Biochemist: The target is a Lactococcus phage replisome organizer N-terminal domain-containing protein: MVEISWIKLSVNIFDDEKMKLIDEMPENDAIFRIWVYLLSLAGKTNDSGLVYLSNHIPYTDEMISALCNRPVSTVRLALKTFRDFGLIEIYDNNMIGISNWEKHQNIDGMV

The starting minibinder is: QSEDEVRDDLGYDEKTDEELERELKRDKKFMERLAKSGSPWSKMLYRLYKVRSDVIKEVILENRR

Where do they meet?

Structural biologist: Mainly binder helices 2 and 3 cover the target's Leu21, Met25, Pro26, Leu77 and Phe85, amid charged residues including Glu24, Glu27, Lys80 and Asp84. All structures and binding outcomes here are predictions, not measurements. Each variant is compared with the template, the best design so far.

Biochemist: In helix 3, Leu48 rests on target Leu77 and Lys80. What does Leu48Gln do?

Structural biologist: Computed binding is essentially unchanged. Glutamine keeps both contacts, so leucine seems dispensable.

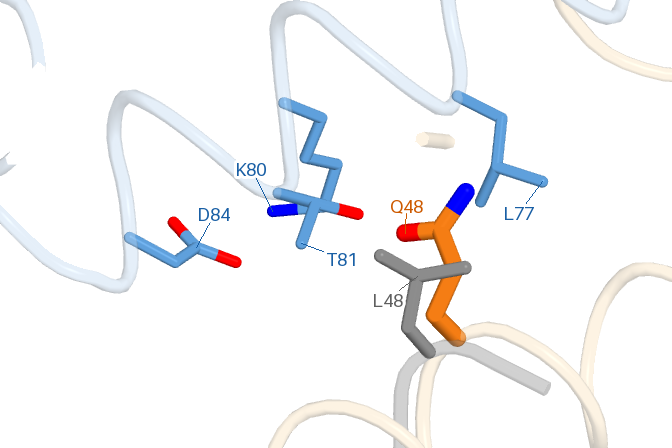
Leu48Gln near target Leu77 and Lys80, with the old side chain gray, the new orange and target residues blue. In every panel, a dashed line is a polar contact in that particular model; the description keeps to bonds found in a majority of the models.

Biochemist: And Ser42Tyr with Met44Asn? Ser42 grazes target Leu21; Met44 contacts Asp84 and Phe85.

Structural biologist: Computed binding goes down. Tyr42 and binder Leu45 meet Leu21 while Trp41 leaves it, and Asn44 loses Phe85. Either substitution could be responsible.

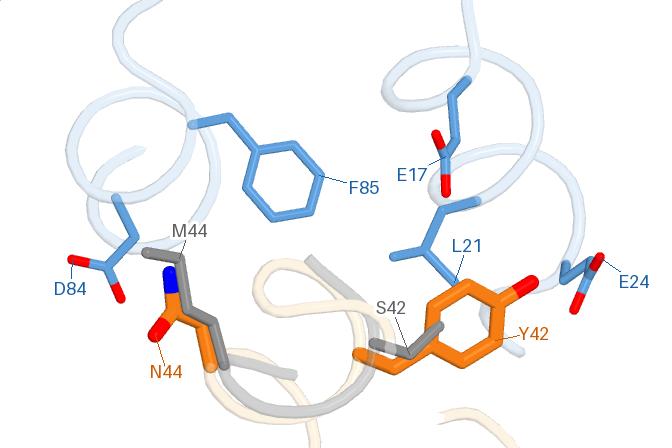
Ser42Tyr and Met44Asn near target Leu21, Asp84 and Phe85.

Biochemist: In helix 2, Arg26 touches target Pro26, and Phe30 covers Glu24, Met25 and Pro26. What about Arg26Lys with Phe30Arg?

Structural biologist: They are expected to reduce affinity sharply, and no reliable pose emerges. Charge may suit that largely nonpolar patch poorly.

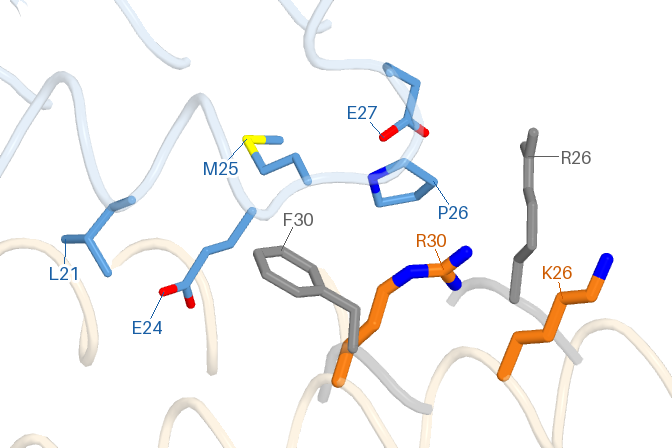
Arg26Lys and Phe30Arg near target Glu24, Met25 and Pro26.

Biochemist: Suppose Phe30Ile, on that patch, accompanies Arg52Leu, whose helix 3 arginine forms a salt bridge with target Glu27?

Structural biologist: Computed binding falls steeply, leaving the placement uncertain. Leucine cannot form that bridge, but either change could matter.

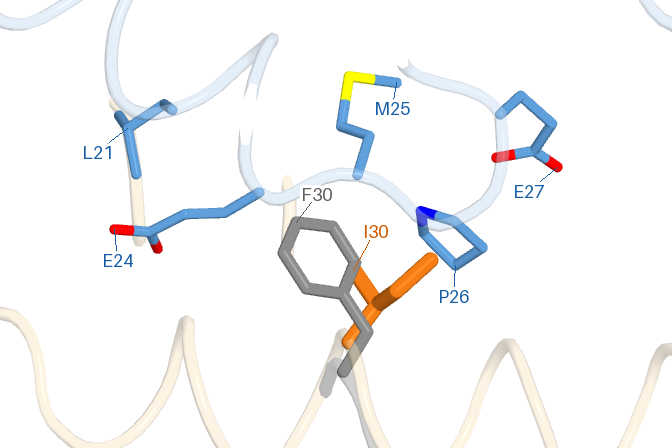
Phe30Ile, laid onto the earlier design's pose, near target Met25 and Pro26.

Biochemist: Trp41, in helix 3, spans target Glu17, Lys18, Leu21 and Phe85. How does Trp41Glu fare?

Structural biologist: Predicted affinity holds about level. Glutamate retains Lys18 and Phe85, though binder Ser39 loses its hydrogen bond to Glu17. Binder Leu45 picks up Leu21, perhaps compensating.

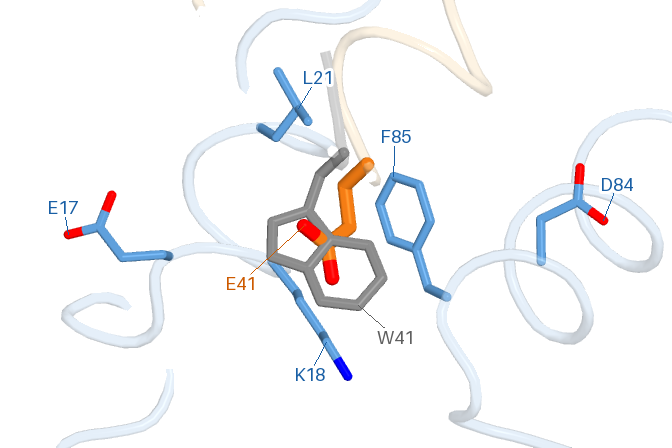
Trp41Glu near target Glu17, Lys18, Leu21 and Phe85.

Biochemist: What about Arg26His and Arg52Tyr, replacing the arginines on target Pro26 and Glu27?

Structural biologist: The pair is expected to reduce affinity. Losing positive charge near Glu27 might contribute, but the pose is too doubtful to tell.

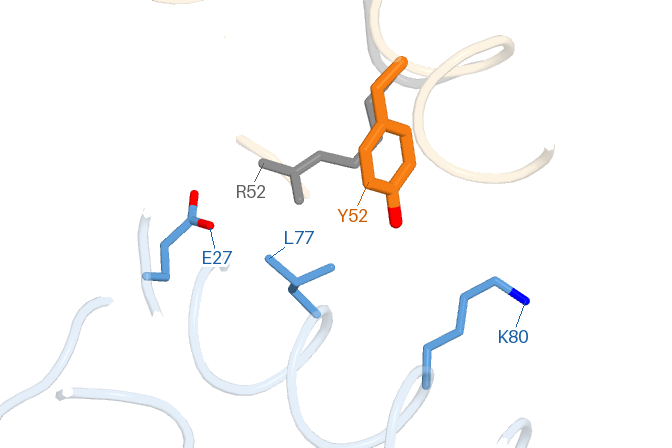
Arg52Tyr near target Glu27, Leu77 and Lys80.

Biochemist: Asp8, in helix 1, makes a backbone hydrogen bond to target Arg76; Leu48 contacts Leu77 and Lys80. And Asp8Glu with Leu48Glu?

Structural biologist: Computed binding hardly moves. Glu48 leaves Leu77 but forms a salt bridge with Lys80, while Glu8 only brushes Arg76. Gains and losses may cancel.

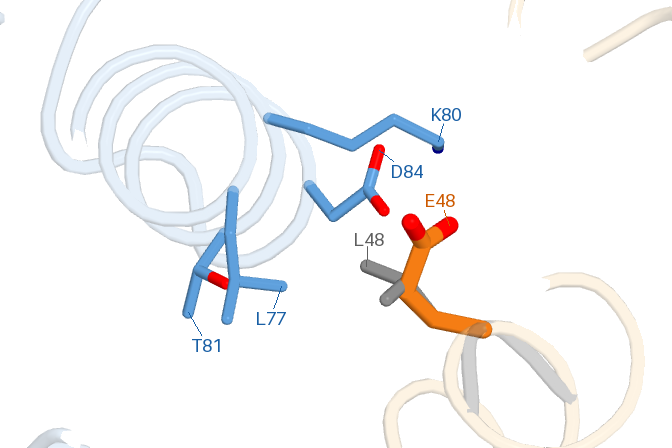
Leu48Glu near target Leu77 and Lys80.

Biochemist: Take Arg26Ile with Phe30Val, where both original residues touch target Pro26.

Structural biologist: Computed binding goes far down, with no dependable pose. Both replacements branch at the beta carbon, which may strain helix 2 or limit their reach.

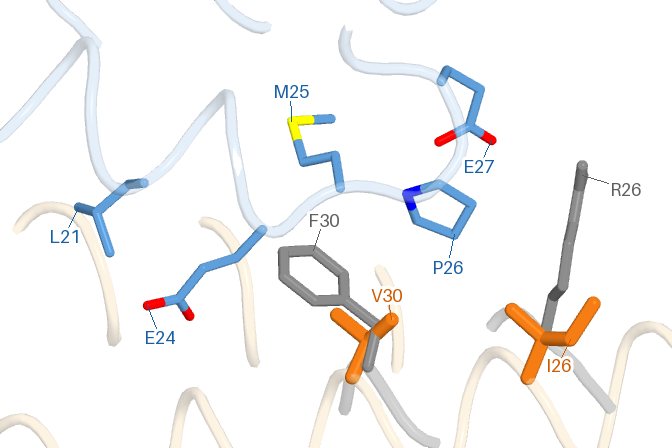
Arg26Ile and Phe30Val near target Met25 and Pro26.

Biochemist: Met44 lies against target Asp84 and Phe85, and Leu45 against Met25 and Phe85. What of Met44Tyr with Leu45Met?

Structural biologist: Together they are expected to reduce affinity greatly. The binder has no clear placement; disturbed packing around Phe85 is one possibility.

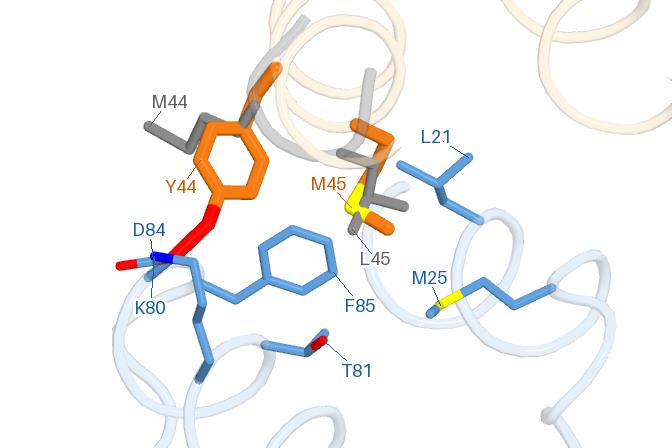
Met44Tyr and Leu45Met near target Met25, Asp84 and Phe85.

Biochemist: The terminal Gln1 skims target Lys80, and Phe30 covers Glu24 through Pro26. What about Gln1Lys with Phe30Ile?

Structural biologist: Computed binding drops heavily, without a trustworthy pose. Isoleucine at 30 now features in two large losses, making it suspect, though it never appears alone.

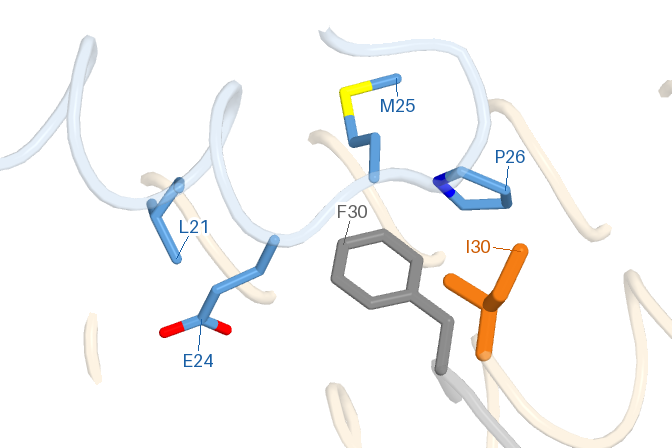
Phe30Ile near target Glu24, Met25 and Pro26.

Biochemist: Loop residue Lys15 grazes target Ser73, and helix 2's Asp27 sits near the like-charged target Glu27. How do Lys15Glu and Asp27Val do?

Structural biologist: Predicted affinity declines. Neither new residue holds a steady contact, and binder Arg52 loses its bridge to Glu27, possibly outweighing any relief from repulsion.

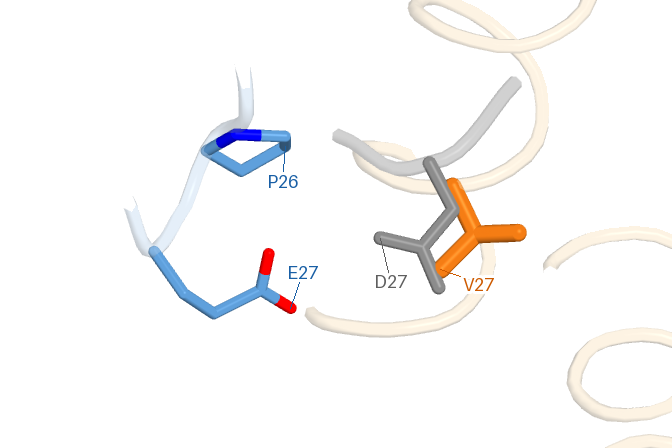
Asp27Val near target Pro26 and Glu27.

Biochemist: And Met44Asn alone, at the contact with target Asp84 and Phe85?

Structural biologist: It is expected to leave affinity about the same. Asn44 keeps only Asp84, while binder Asp9, Tyr12 and Asp13 gain target Ser73, Val72 and Pro71, respectively. This implicates Ser42Tyr in the earlier pair's decline, perhaps through crowding.

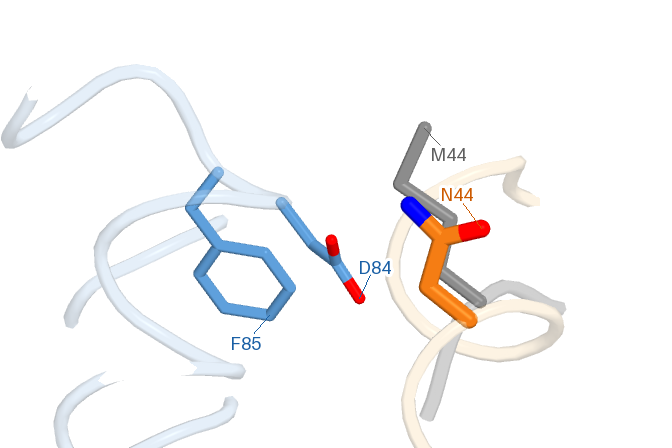
Met44Asn near target Asp84 and Phe85.

Biochemist: Asp9, in helix 1, touches target Arg76. Tyr49, in helix 3, contacts Met25, Pro26 and Leu77 and hydrogen-bonds to Glu27. What about Asp9Glu with Tyr49Asn?

Structural biologist: Computed binding plunges, and the pose becomes unreliable. Losing the well-connected ring is the likelier cause, though it isn't isolated.

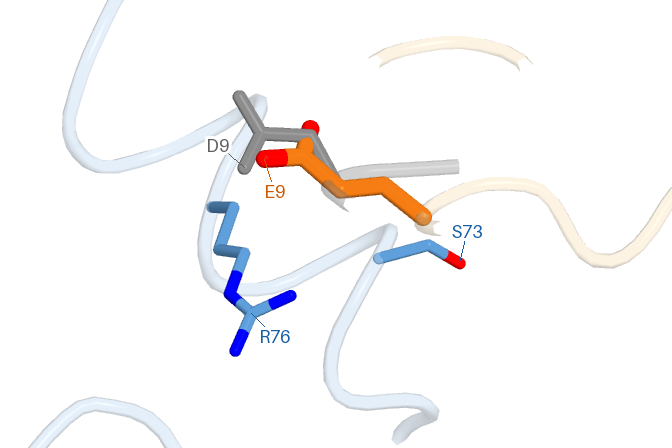
Asp9Glu near target Ser73 and Arg76.

Biochemist: Consider Phe30His with Leu48Val, at the target's Glu24–Pro26 patch and at Leu77 and Lys80, respectively.

Structural biologist: Computed binding goes down, with no convincing pose. Histidine may be too polar for its patch, but valine could contribute.

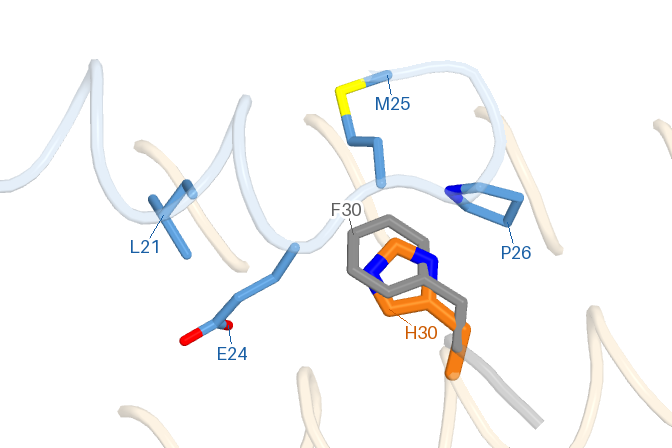
Phe30His near target Glu24, Met25 and Pro26.

Biochemist: What does Leu48Thr do, replacing the leucine on target Leu77 and Lys80?

Structural biologist: It is expected to enhance affinity, and becomes the template. Thr48 keeps only Lys80, and binder Asp9 gains Ser73. A small polar residue may seat better here, though the contacts don't settle why.

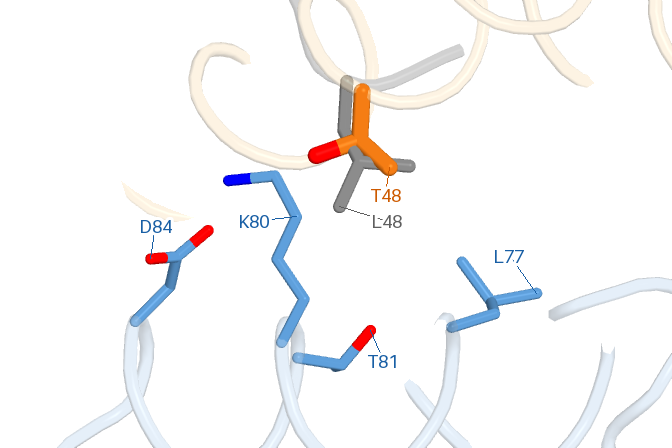
Leu48Thr near target Leu77 and Lys80.

Biochemist: Leu10, in helix 1, has no steady target contact; Phe30 covers Glu24 through Pro26. And Leu10Met with Phe30Leu?

Structural biologist: Computed binding goes up, so both join the template. Met10 brushes target Ser73, which Asp9 leaves. Leu30 retains Glu24, and binder Asp27 no longer crowds target Glu27. Leucine, nonpolar and helix-friendly, may fit better, but the credit cannot be divided.

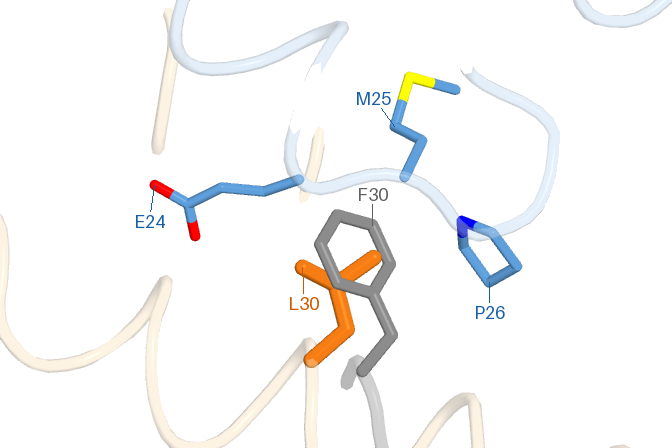
Phe30Leu near target Glu24, Met25 and Pro26.

Biochemist: Glu23, in helix 2, has no steady target contact, while Arg52 bridges to target Glu27. What about Glu23Asp with Arg52Tyr?

Structural biologist: The pair is expected to enhance affinity and is carried forward. Asp23 remains unengaged; Tyr52 rests on target Leu77. Binder Arg33 gains a hydrogen bond to Glu24's backbone, while Asp9 loses a salt bridge with Arg76. Tyrosine may cover what Thr48 vacated; its earlier appearance had both Leu48 and His26.

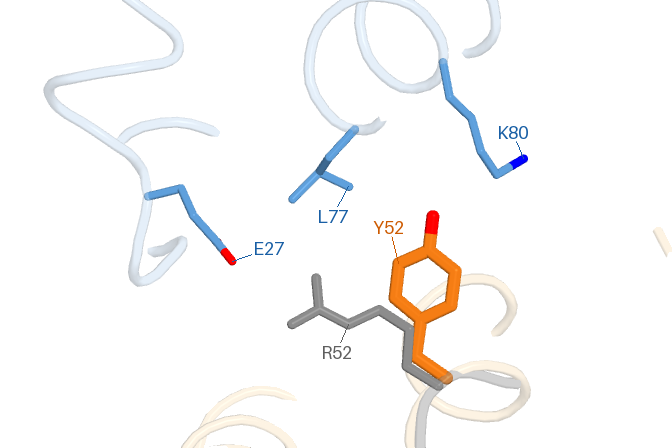
Arg52Tyr near target Glu27, Leu77 and Lys80.

Biochemist: In this template Met44 contacts target Asp84. How does Met44Lys fare?

Structural biologist: Computed binding goes down sharply. Lysine still touches Asp84 and hydrogen-bonds to its backbone, but forms no salt bridge. The contacts don't explain the loss; partly burying a charge might.

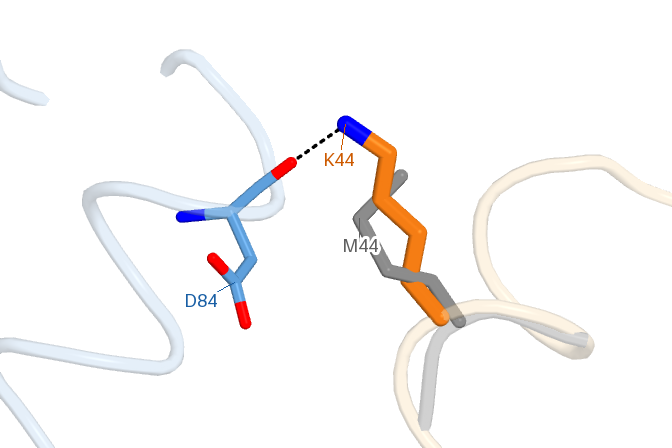
Met44Lys near target Asp84.

Biochemist: Arg26 now touches target Pro26 and bridges to Glu27, while Leu34, also in helix 2, grazes Leu21. What about Arg26Lys with Leu34Ile?

Structural biologist: They are expected to reduce affinity. Lys26 holds no steady contact, although Ile34 settles on Leu21 and binder Asp9 regains its Arg76 bridge. Arginine's reach and flat, charged tip may be what is missed.

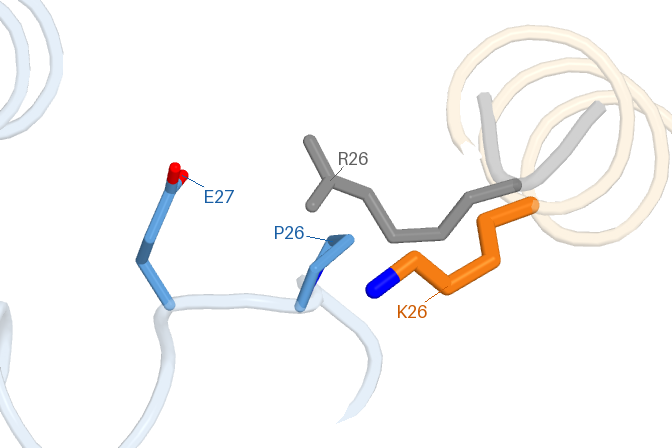
Arg26Lys near target Pro26 and Glu27.

Biochemist: Which design is best overall?

Structural biologist: The one carrying Leu10Met, Glu23Asp, Phe30Leu, Leu48Thr and Arg52Tyr, with a confidently modelled interface and far better computed binding than the start: QSEDEVRDDMGYDEKTDEELERDLKRDKKLMERLAKSGSPWSKMLYRTYKVYSDVIKEVILENRR

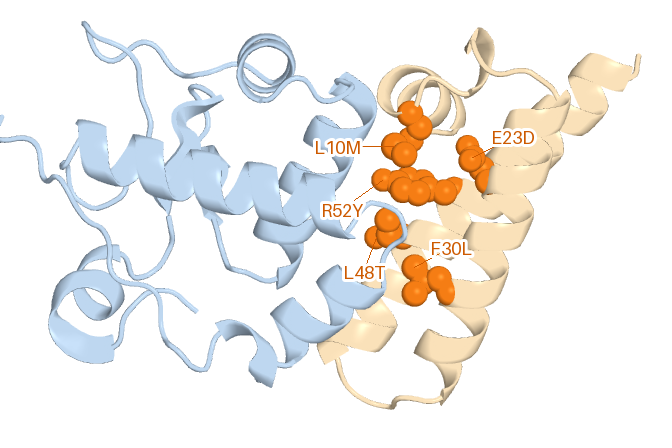
The final complex, target pale blue and binder pale orange, with side chains that differ from the start as orange spheres.

Biochemist: So what does this target want?

Structural biologist: The predictions favor nonpolar cover with polar partners around it. On the binder, that means Leu30 against target Glu24 and Met25, Leu45 against Met25 and Phe85, and Tyr52 against Leu77. Tyr49 covers Met25 and hydrogen-bonds to Glu27, while Arg26 and Arg33 pair with target Glu27 and Glu24. Small, polar threonine is favored at binder position 48, beside Lys80. Position 41 accepts tryptophan or glutamate, and 44 methionine or asparagine.

The clearest thing to avoid is lysine at 44. On evidence from paired substitutions, the predictions also disfavor tyrosine at 42, beta-branched or polar residues at 30, and replacing Arg26 or Tyr49.